# Designing an antibody against a HypC-family chaperone

The target is a HypC/HybG/HupF family hydrogenase formation chaperone from a Chloroflexota bacterium. The binding site spans a helix bearing acidic and hydrophobic side chains, the neighboring strands, and loops that include the N-terminal segment.

Target sequence: MCRAEPREVLQLDDGRAQVLYDGEPRWVAANGMPALVPGDYVVVYAGEAIELMDRDEAEDILRFNAQLEQMLEEAST

Starting antibody Fv, heavy and light variable domains: VH: EVQLVQSGAELKKPGESLKISCKASGYFDPYDWIVWVRQMPGEGLEWMGSILPFFIRTRYSLSFEGRVTFSVDKSTTTAYLQWSSLKVSDSAIYYCARRHSLLLLYPDLDPWGQGTLVTVSS VL: DIVMTQSPSSLSASVGDRVTITCRASQSYSNGRNWYQQKPGKAPKVLIYAASNLQSGIPSRFSGSGSGSHFTLTISSLQPEDFATYYCQELGSRSTITFGQGTKVEIK

Folding the sequences together gives this model.
């Protein structure tokens, strides 16, 4: 099962949020989260921001996922 | 599935310390939180705070910060709730529950532990 | 902190009645609300998650709806086993959690 990853909000525009998606800016729907500001982390599902996440939690998850991805790449080579 | 089993009822006097537990049996996802909830006699549910066992992160509600301490034993996935000095007003049922942090969309606060009754009287 | 206000705080109804409980948040940070049922002497259990999704094993007479700051729980035909207290809970706001004050449902 694929795990969701937190995405940093870069900017907001008319019910949408621009997030970093693997280093590339991408717009997602954010109508259900009117209190978002740049610098927040969100969970994105099916093109929509669905949950706000605290920065320290998001950073822990991103760090752990990057370490896990590197381990899996090394095992497959 | 995961089950949360809490330690037994406690009868204490004011000023005593106390540590109660919530053990997760079965698989506990690294991104999931254990949540502590107080229910005073005849009252509603009151969030005390949460701990993320894998990363050892804590969040305290404003009402409970400085009043209690959360800790965890990662090897057994057992969360602890501690008081350094109990008051009569700490008499309540204390629940733990699992909260998903990152599983897609659903659900939250499931399962719940059975609760630990703490009675503090002089 | 978010203030969650449930309405009504208590109600009495007959078996077969339609019951509606509302929950209003002072601010909305997520796209859903959870609903819990608690019977005397028992731990709470989730009925509805993320505003409208019925938890596995919960009877279909329970339903949830709403978005933003206003959510409802409906019991379409009240049964004797539905005598309990019901709580709404705010989902996904900055790792904090807020419960409504509860709604006690009594069977006439």
């Amino acid at each position: 099962m694929c795990r969701a990853e937190p995405r940093e909000v870069l900017q907001l525009d008319d019910g949408r949020a621009q997030v970093l998606y693997d280093g590339e800016p991408r717009w997602v729907a954010a109508n259900g989260m009117p209190a978002l500001v740049p610098g927040d982390y969100v969970v994105v599902y099916a093109g929509e921001a669905i949950e706000l996440m605290d920065r320290d939690e998001a950073e822990d998850i991103l760090r752990f996922n990057a370490q896990l991805e590197q381990m899996l790449e090394e095992a497959s080579t | 599935e995961v089950q949360l089993v809490q330690s037994g009822a406690e009868l204490k006097k004011p000023g005593e310390s106390l540590k109660i537990s919530c053990k997760a049996s079965g698989y506990f996802d690294p991104y999931d939180w254990i949540v502590w909830v107080r229910q005073m006699p005849g009252e509603g549910l009151e969030w005390m705070g949460s701990i993320l066992p894998f990363f050892i992160r804590t969040r305290y509600s404003l009402s409970f910060e400085g009043r209690v301490t959360f800790s965890v034993d990662k090897s057994t996935t057992t969360a602890y709730l501690q008081w350094s000095s109990l008051k009569v007003s700490d008499s309540a049922i204390y629940y733990c529950a699992r909260r998903h942090s990152l599983l897609l969309l659903y659900p939250d606060l499931d399962p719940w532990g059975q609760g630990t009754l703490v009675t503090v009287s002089s | 902190d978010i203030v969650m206000t449930q309405s009504p705080s208590s109600l009495s109804a007959s078996v077969g009645d339609r019951v509606t409980i509302t929950c209003r948040a002072s601010q909305s940070y997520s796209n859903g609300r959870n609903w819990y049922q608690q019977k005397p002497g028992k731990a709470p259990k989730v009925l509805i998650y993320a505003a409208s999704n019925l938890q596995s094993g919960i009877p279909s007479r329970f339903s949830g709806s709403g978005s933003g700051s206003h959510f409802t729980l409906t019991i379409s035909s009240l049964q004797p086993e539905d005598f309990a207290t019901y709580y709404c809970q705010e989902l996904g706001s900055r790792s904090t959690i807020t419960f409504g004050q509860g709604t006690k449902v009594e069977i006439k």

Residues are numbered sequentially along each chain, and antibody residues are marked heavy or light. All structures, and all verdicts on whether binding rises, falls or holds, are computed rather than measured. Each variant is compared with the parent, the best design up to that point.

## The helix face

Q: Will the target be bound less tightly after heavy R57L?

A: Yes, much less tightly, the prediction says. In the parent, heavy Arg57 of CDR-H2 lies against target Asp56 and forms salt bridges with Asp56 and Asp60. Leucine is shorter and cannot pair with these acids, which probably explains the loss. The variant has no reliable pose, so its own contacts are unknown.

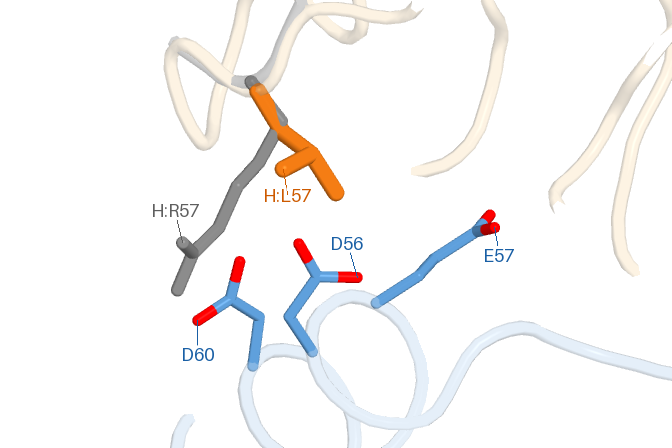
Heavy R57L is overlaid on the parent's pose near target Asp56, Glu57 and Asp60, with the old side chain gray, the new one orange and target residues blue. Throughout, dashed lines are the polar contacts of just the one model drawn; the discussion ignores those that don't recur across predictions.

Q: Are heavy Y31H and heavy R57T together bad news for binding?

A: Yes, predicted binding suffers. Heavy Tyr31 of CDR-H1 rests on target Arg3, Ile61 and Phe64 and hydrogen-bonds to Asn65. Histidine offers a smaller ring, while threonine removes the charge at heavy position 57. Either could be responsible, and the variant's placement is too uncertain to tell.

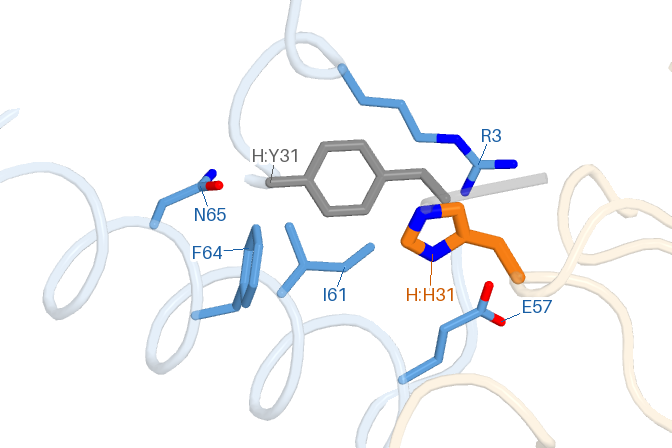
Heavy Y31H is shown with target Arg3, Glu57, Ile61, Phe64 and Asn65.

## The CDR3 loops and their neighbors

Q: Heavy S101D: good idea or bad idea for binding?

A: Bad idea; modelled binding drops sharply. Heavy Ser101 of CDR-H3 has no consistent target contact, and the variant yields no dependable pose. A plausible cause is repulsion between the added aspartate and an already acidic site.

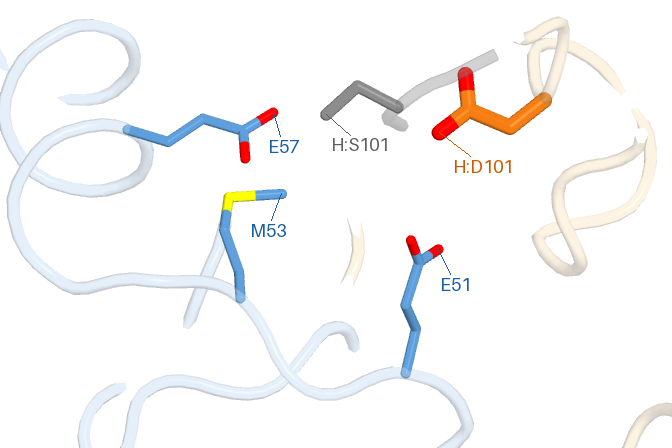
Heavy S101D is overlaid on the parent's pose near target Glu51, Met53 and Glu57.

Q: Is the effect of heavy L104G with light S95T on affinity positive, negative, or null?

A: Negative, as computed. Heavy Leu104 only grazes target Ala4, while light Ser95 of CDR-L3 hydrogen-bonds to target Glu57. Glycine may loosen CDR-H3, or threonine's extra methyl may disturb the hydrogen bond. With both changed and the pose uncertain, neither can be singled out.

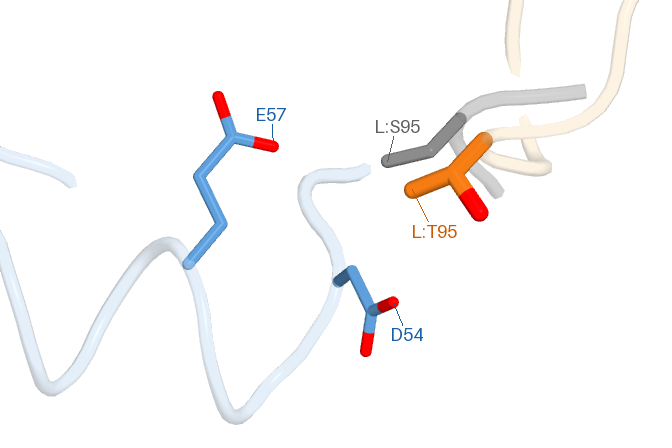
Light S95T is shown with target Asp54 and Glu57.

Q: Does combining heavy L104F with light G32Y make this a weaker binder?

A: Not weaker, just about equivalent in the model. Heavy Phe104 reaches target Tyr45 and Ile50, where leucine only brushed Ala4. Light Tyr32 also meets Ile50, whereas glycine had no steady contact. However, heavy Phe55 loses touch with target Ile61, so gains and losses may cancel. The parent stays.

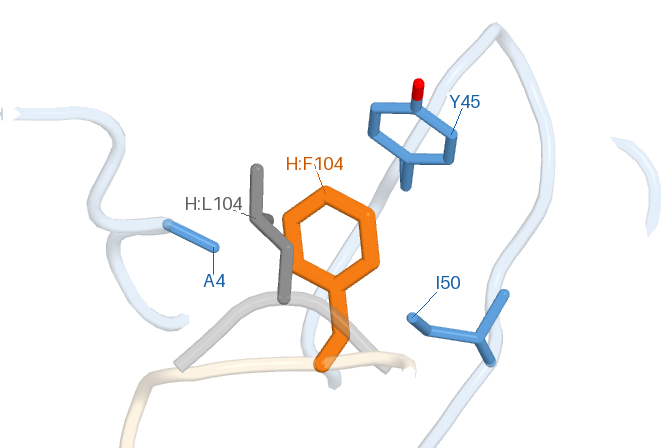
Heavy L104F is shown with target Ala4, Tyr45 and Ile50.

Q: Will the target be bound less tightly after heavy P30I and light R94V?

A: Yes, binding is predicted to weaken. Heavy Pro30 barely reaches target Arg3, and light Arg94 skims target Leu52 and Asp54. These marginal contacts do not explain the result, and the variant cannot be placed reliably.

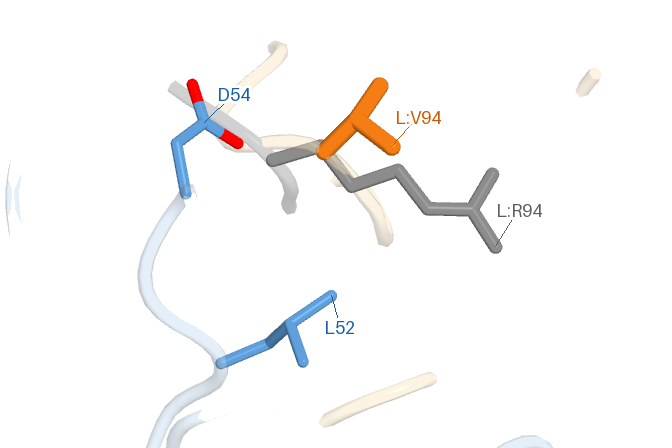
Light R94V is shown with target Leu52 and Asp54.

Q: Is light S95K bad news for binding?

A: Yes, computed binding falls. Lysine might seem a natural partner for target Glu57, but it replaces a short hydrogen-bonding serine with a long, flexible chain, and no trustworthy pose emerges. Together with the threonine variant, this suggests there is little spare room here.

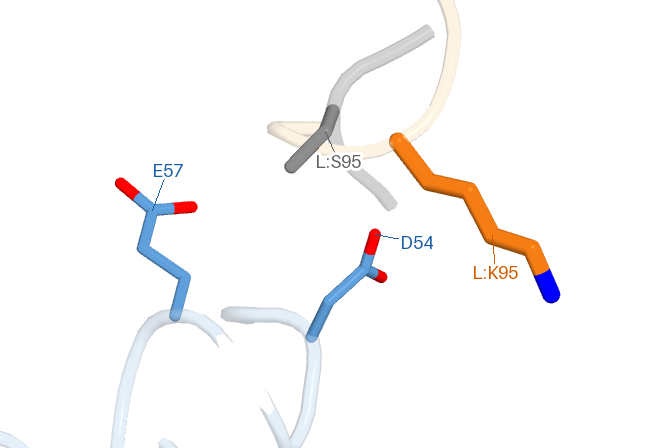
Light S95K is overlaid on the parent's pose near target Asp54 and Glu57.

## CDR-H2 along the helix

Q: Heavy F54L: good idea or bad idea for binding?

A: Bad idea; expected affinity drops. Heavy Phe54 sits against target Phe64. Leucine is still hydrophobic but lacks the flat ring, so aromatic packing probably matters, although the variant's pose is unresolved.

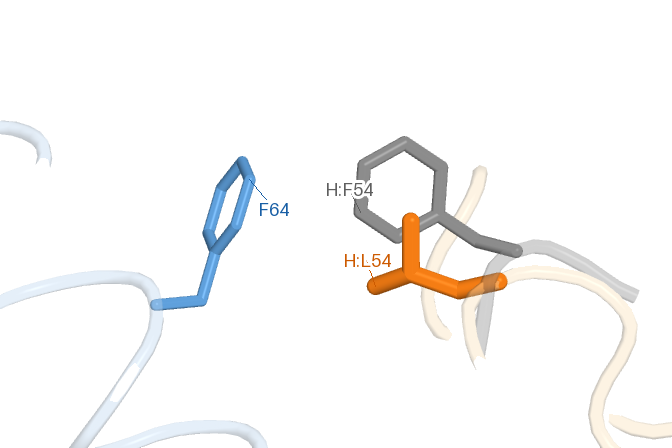
Heavy F54L is shown with target Phe64.

Q: Is the effect of heavy F55Y on affinity positive, negative, or null?

A: Strongly negative, by prediction. Heavy Phe55 nestles against target Asp60, Ile61 and Phe64. Tyrosine adds only a hydroxyl, yet the model no longer finds a convincing pose. That group may be crowded, or buried without a hydrogen-bond partner.

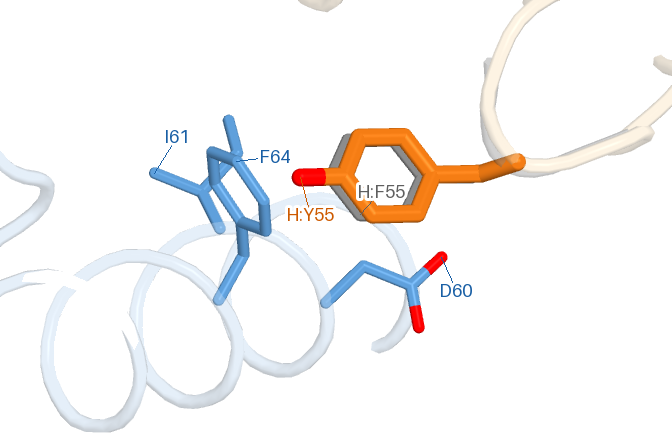
Heavy F55Y is overlaid on the parent's pose near target Asp60, Ile61 and Phe64.

Q: Do heavy R57K and light R94Y together make this a weaker binder?

A: Yes, a weaker one in the model, with no settled pose. Lysine keeps the positive charge but may not span target Asp56 and Asp60 as arginine's broad guanidinium group does. Light Tyr94 replaces an arginine that only skimmed target Leu52 and Asp54, and it could also contribute.

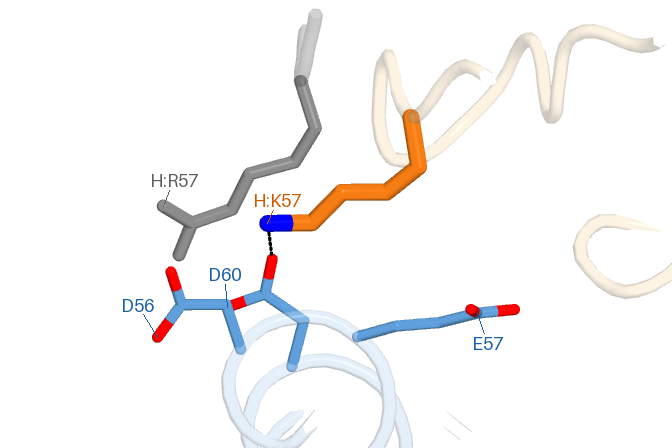
Heavy R57K is shown with target Asp56, Glu57 and Asp60.

## The light-chain side

Q: Will the target be bound less tightly after light S93Y and light R94P?

A: No, it is predicted to be bound more tightly. Light Ser93 had no steady contact, but tyrosine lies across target Leu52, Met53 and Asp54. Light Pro94 rests on Asp54, which arginine hardly touched.

Elsewhere, heavy Leu102 and Leu104 gain backbone-to-backbone hydrogen bonds with target Ala4 and Cys2 respectively, and heavy Leu103 meets target Met1. Heavy Phe55 loses its contact with target Ile61. The ring may cover exposed surface while proline steadies the loop, but their contributions cannot be separated. Both changes enter the new parent.

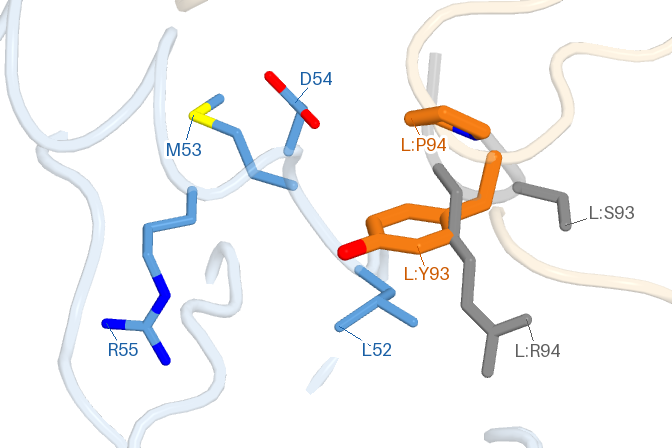
Light S93Y and R94P are shown with target Leu52, Met53, Asp54 and Arg55.

Q: Is light S28L bad news for binding?

A: No, the prediction is roughly neutral. Light Ser28 of CDR-L1 brushes target Gly32 and Pro34, while leucine settles against Gly32. This peripheral contact apparently adds little, and the change is not kept.

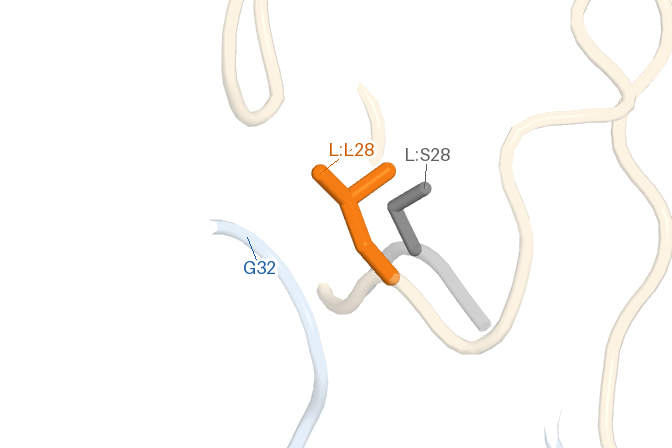
Light S28L is shown with target Gly32.

## The heavy-chain side

Q: Heavy F55Y on the current parent: good idea or bad idea for binding?

A: Bad idea; computed binding again drops steeply, leaving the pose uncertain. Here heavy Phe55 touches target Asp60 and Phe64 but not Ile61. The hydroxyl seems unwelcome in either arrangement.

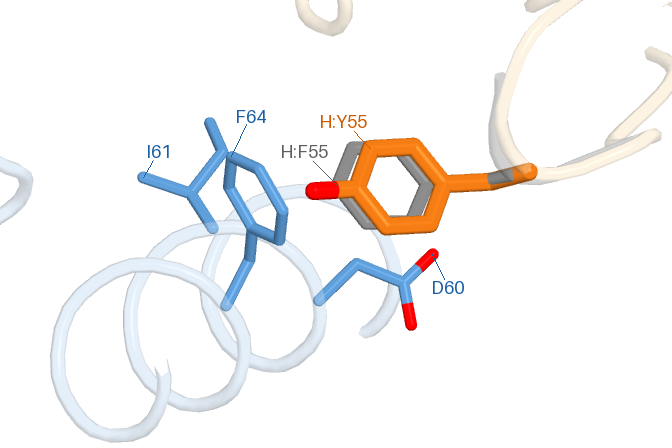
Heavy F55Y is overlaid on the current parent's pose near target Asp60, Ile61 and Phe64.

Q: Is the effect of heavy P30V on affinity positive, negative, or null?

A: Strongly positive, as modelled. In this parent heavy Pro30 presses on target Phe64, and valine only grazes it, so the local contact does not explain the gain.

The pose shifts, however. Heavy Phe55 regains target Ile61, heavy Leu102 reaches target Glu51, and heavy Leu103 reaches target Glu5. Heavy Ser101 gives up a hydrogen bond to target Glu57, and heavy Leu102 loses both its backbone bond to Ala4 and its contact with Ile61.

Removing proline may let the antibody seat better. That need not hold for every replacement, since isoleucine fared worse on the earlier parent, though alongside light R94V. Valine is carried forward.

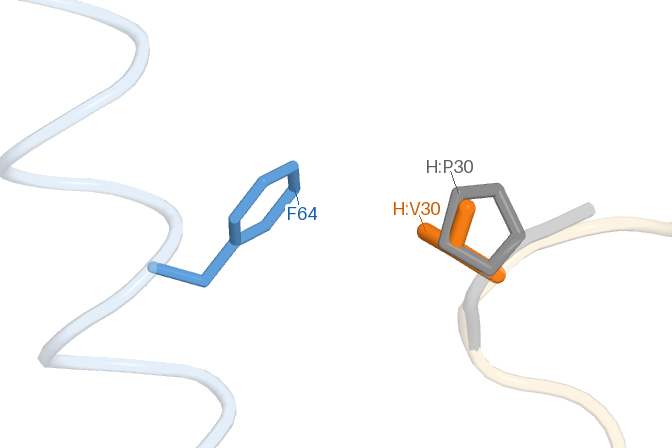
Heavy P30V is shown with target Phe64.

Q: Does heavy F55D with heavy R59K make this a weaker binder?

A: Yes, a far weaker one by prediction, with no credible pose. Aspartate replaces the ring resting on target Asp60, Ile61 and Phe64, probably bringing like charges together. Lysine may also weaken the salt bridges from heavy Arg59 to target Asp54 and Asp56. The blame cannot be apportioned.

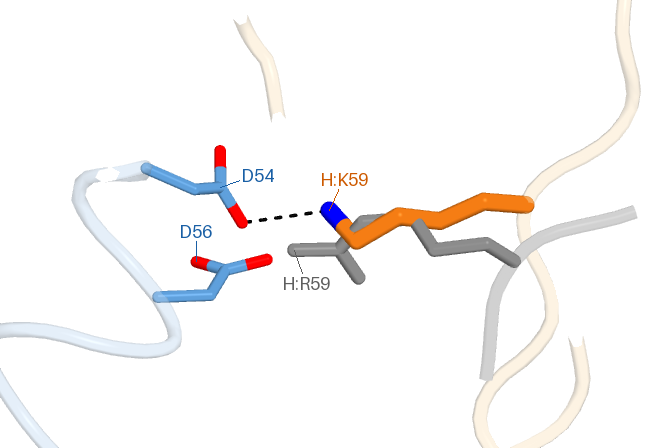
Heavy R59K is shown with target Asp54 and Asp56.

## What this target wants

The best design carries heavy P30V, light S93Y and light R94P. It has a confidently modelled interface and is predicted to bind far better than the start.

Final sequence: VH: EVQLVQSGAELKKPGESLKISCKASGYFDVYDWIVWVRQMPGEGLEWMGSILPFFIRTRYSLSFEGRVTFSVDKSTTTAYLQWSSLKVSDSAIYYCARRHSLLLLYPDLDPWGQGTLVTVSS VL: DIVMTQSPSSLSASVGDRVTITCRASQSYSNGRNWYQQKPGKAPKVLIYAASNLQSGIPSRFSGSGSGSHFTLTISSLQPEDFATYYCQELGYPSTITFGQGTKVEIK

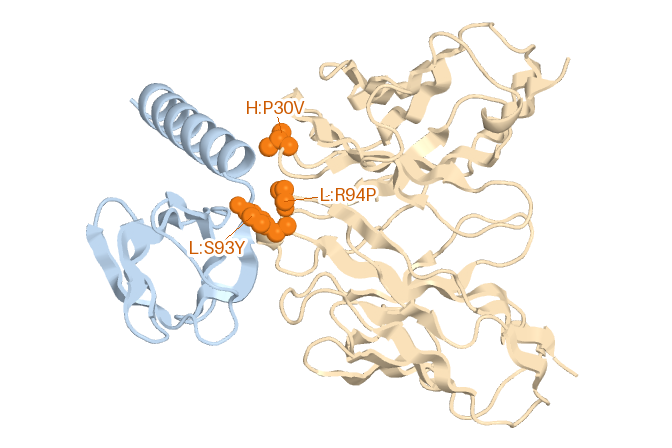
The whole final complex is shown with the target pale blue, the binder pale orange and side chains that differ from the start as orange spheres.

The predictions favor aromatic rings against the target helix around Ile61 and Phe64: tyrosine at heavy 31 and phenylalanine at heavy 54 and 55. They favor arginines at heavy 57 and 59 facing target Asp54, Asp56 and Asp60, even though heavy Arg57 also lies near target Arg63. In the final model, heavy Trp33 and Arg99 engage target Glu57, and heavy Asp29 pairs with target Arg3.

Hydrophobic side chains cover the strands and N-terminal segment through heavy Leu102, Leu103 and Leu105. Light Tyr93 with Pro94 is favored beside target Leu52 to Asp54, as is valine at heavy 30 in that setting. Small polar residues complete this side, with light Ser95 now hydrogen-bonding to target Asp54, and light Ser30 and Asn31 to target Glu51.

The predictions argue against polar groups at heavy 55, losing the ring at heavy 54, replacing heavy Arg57, an acid at heavy 101 and a long side chain at light 95. Extra bulk at light 28, or at heavy 104 together with light 32, adds contacts without a clear predicted benefit.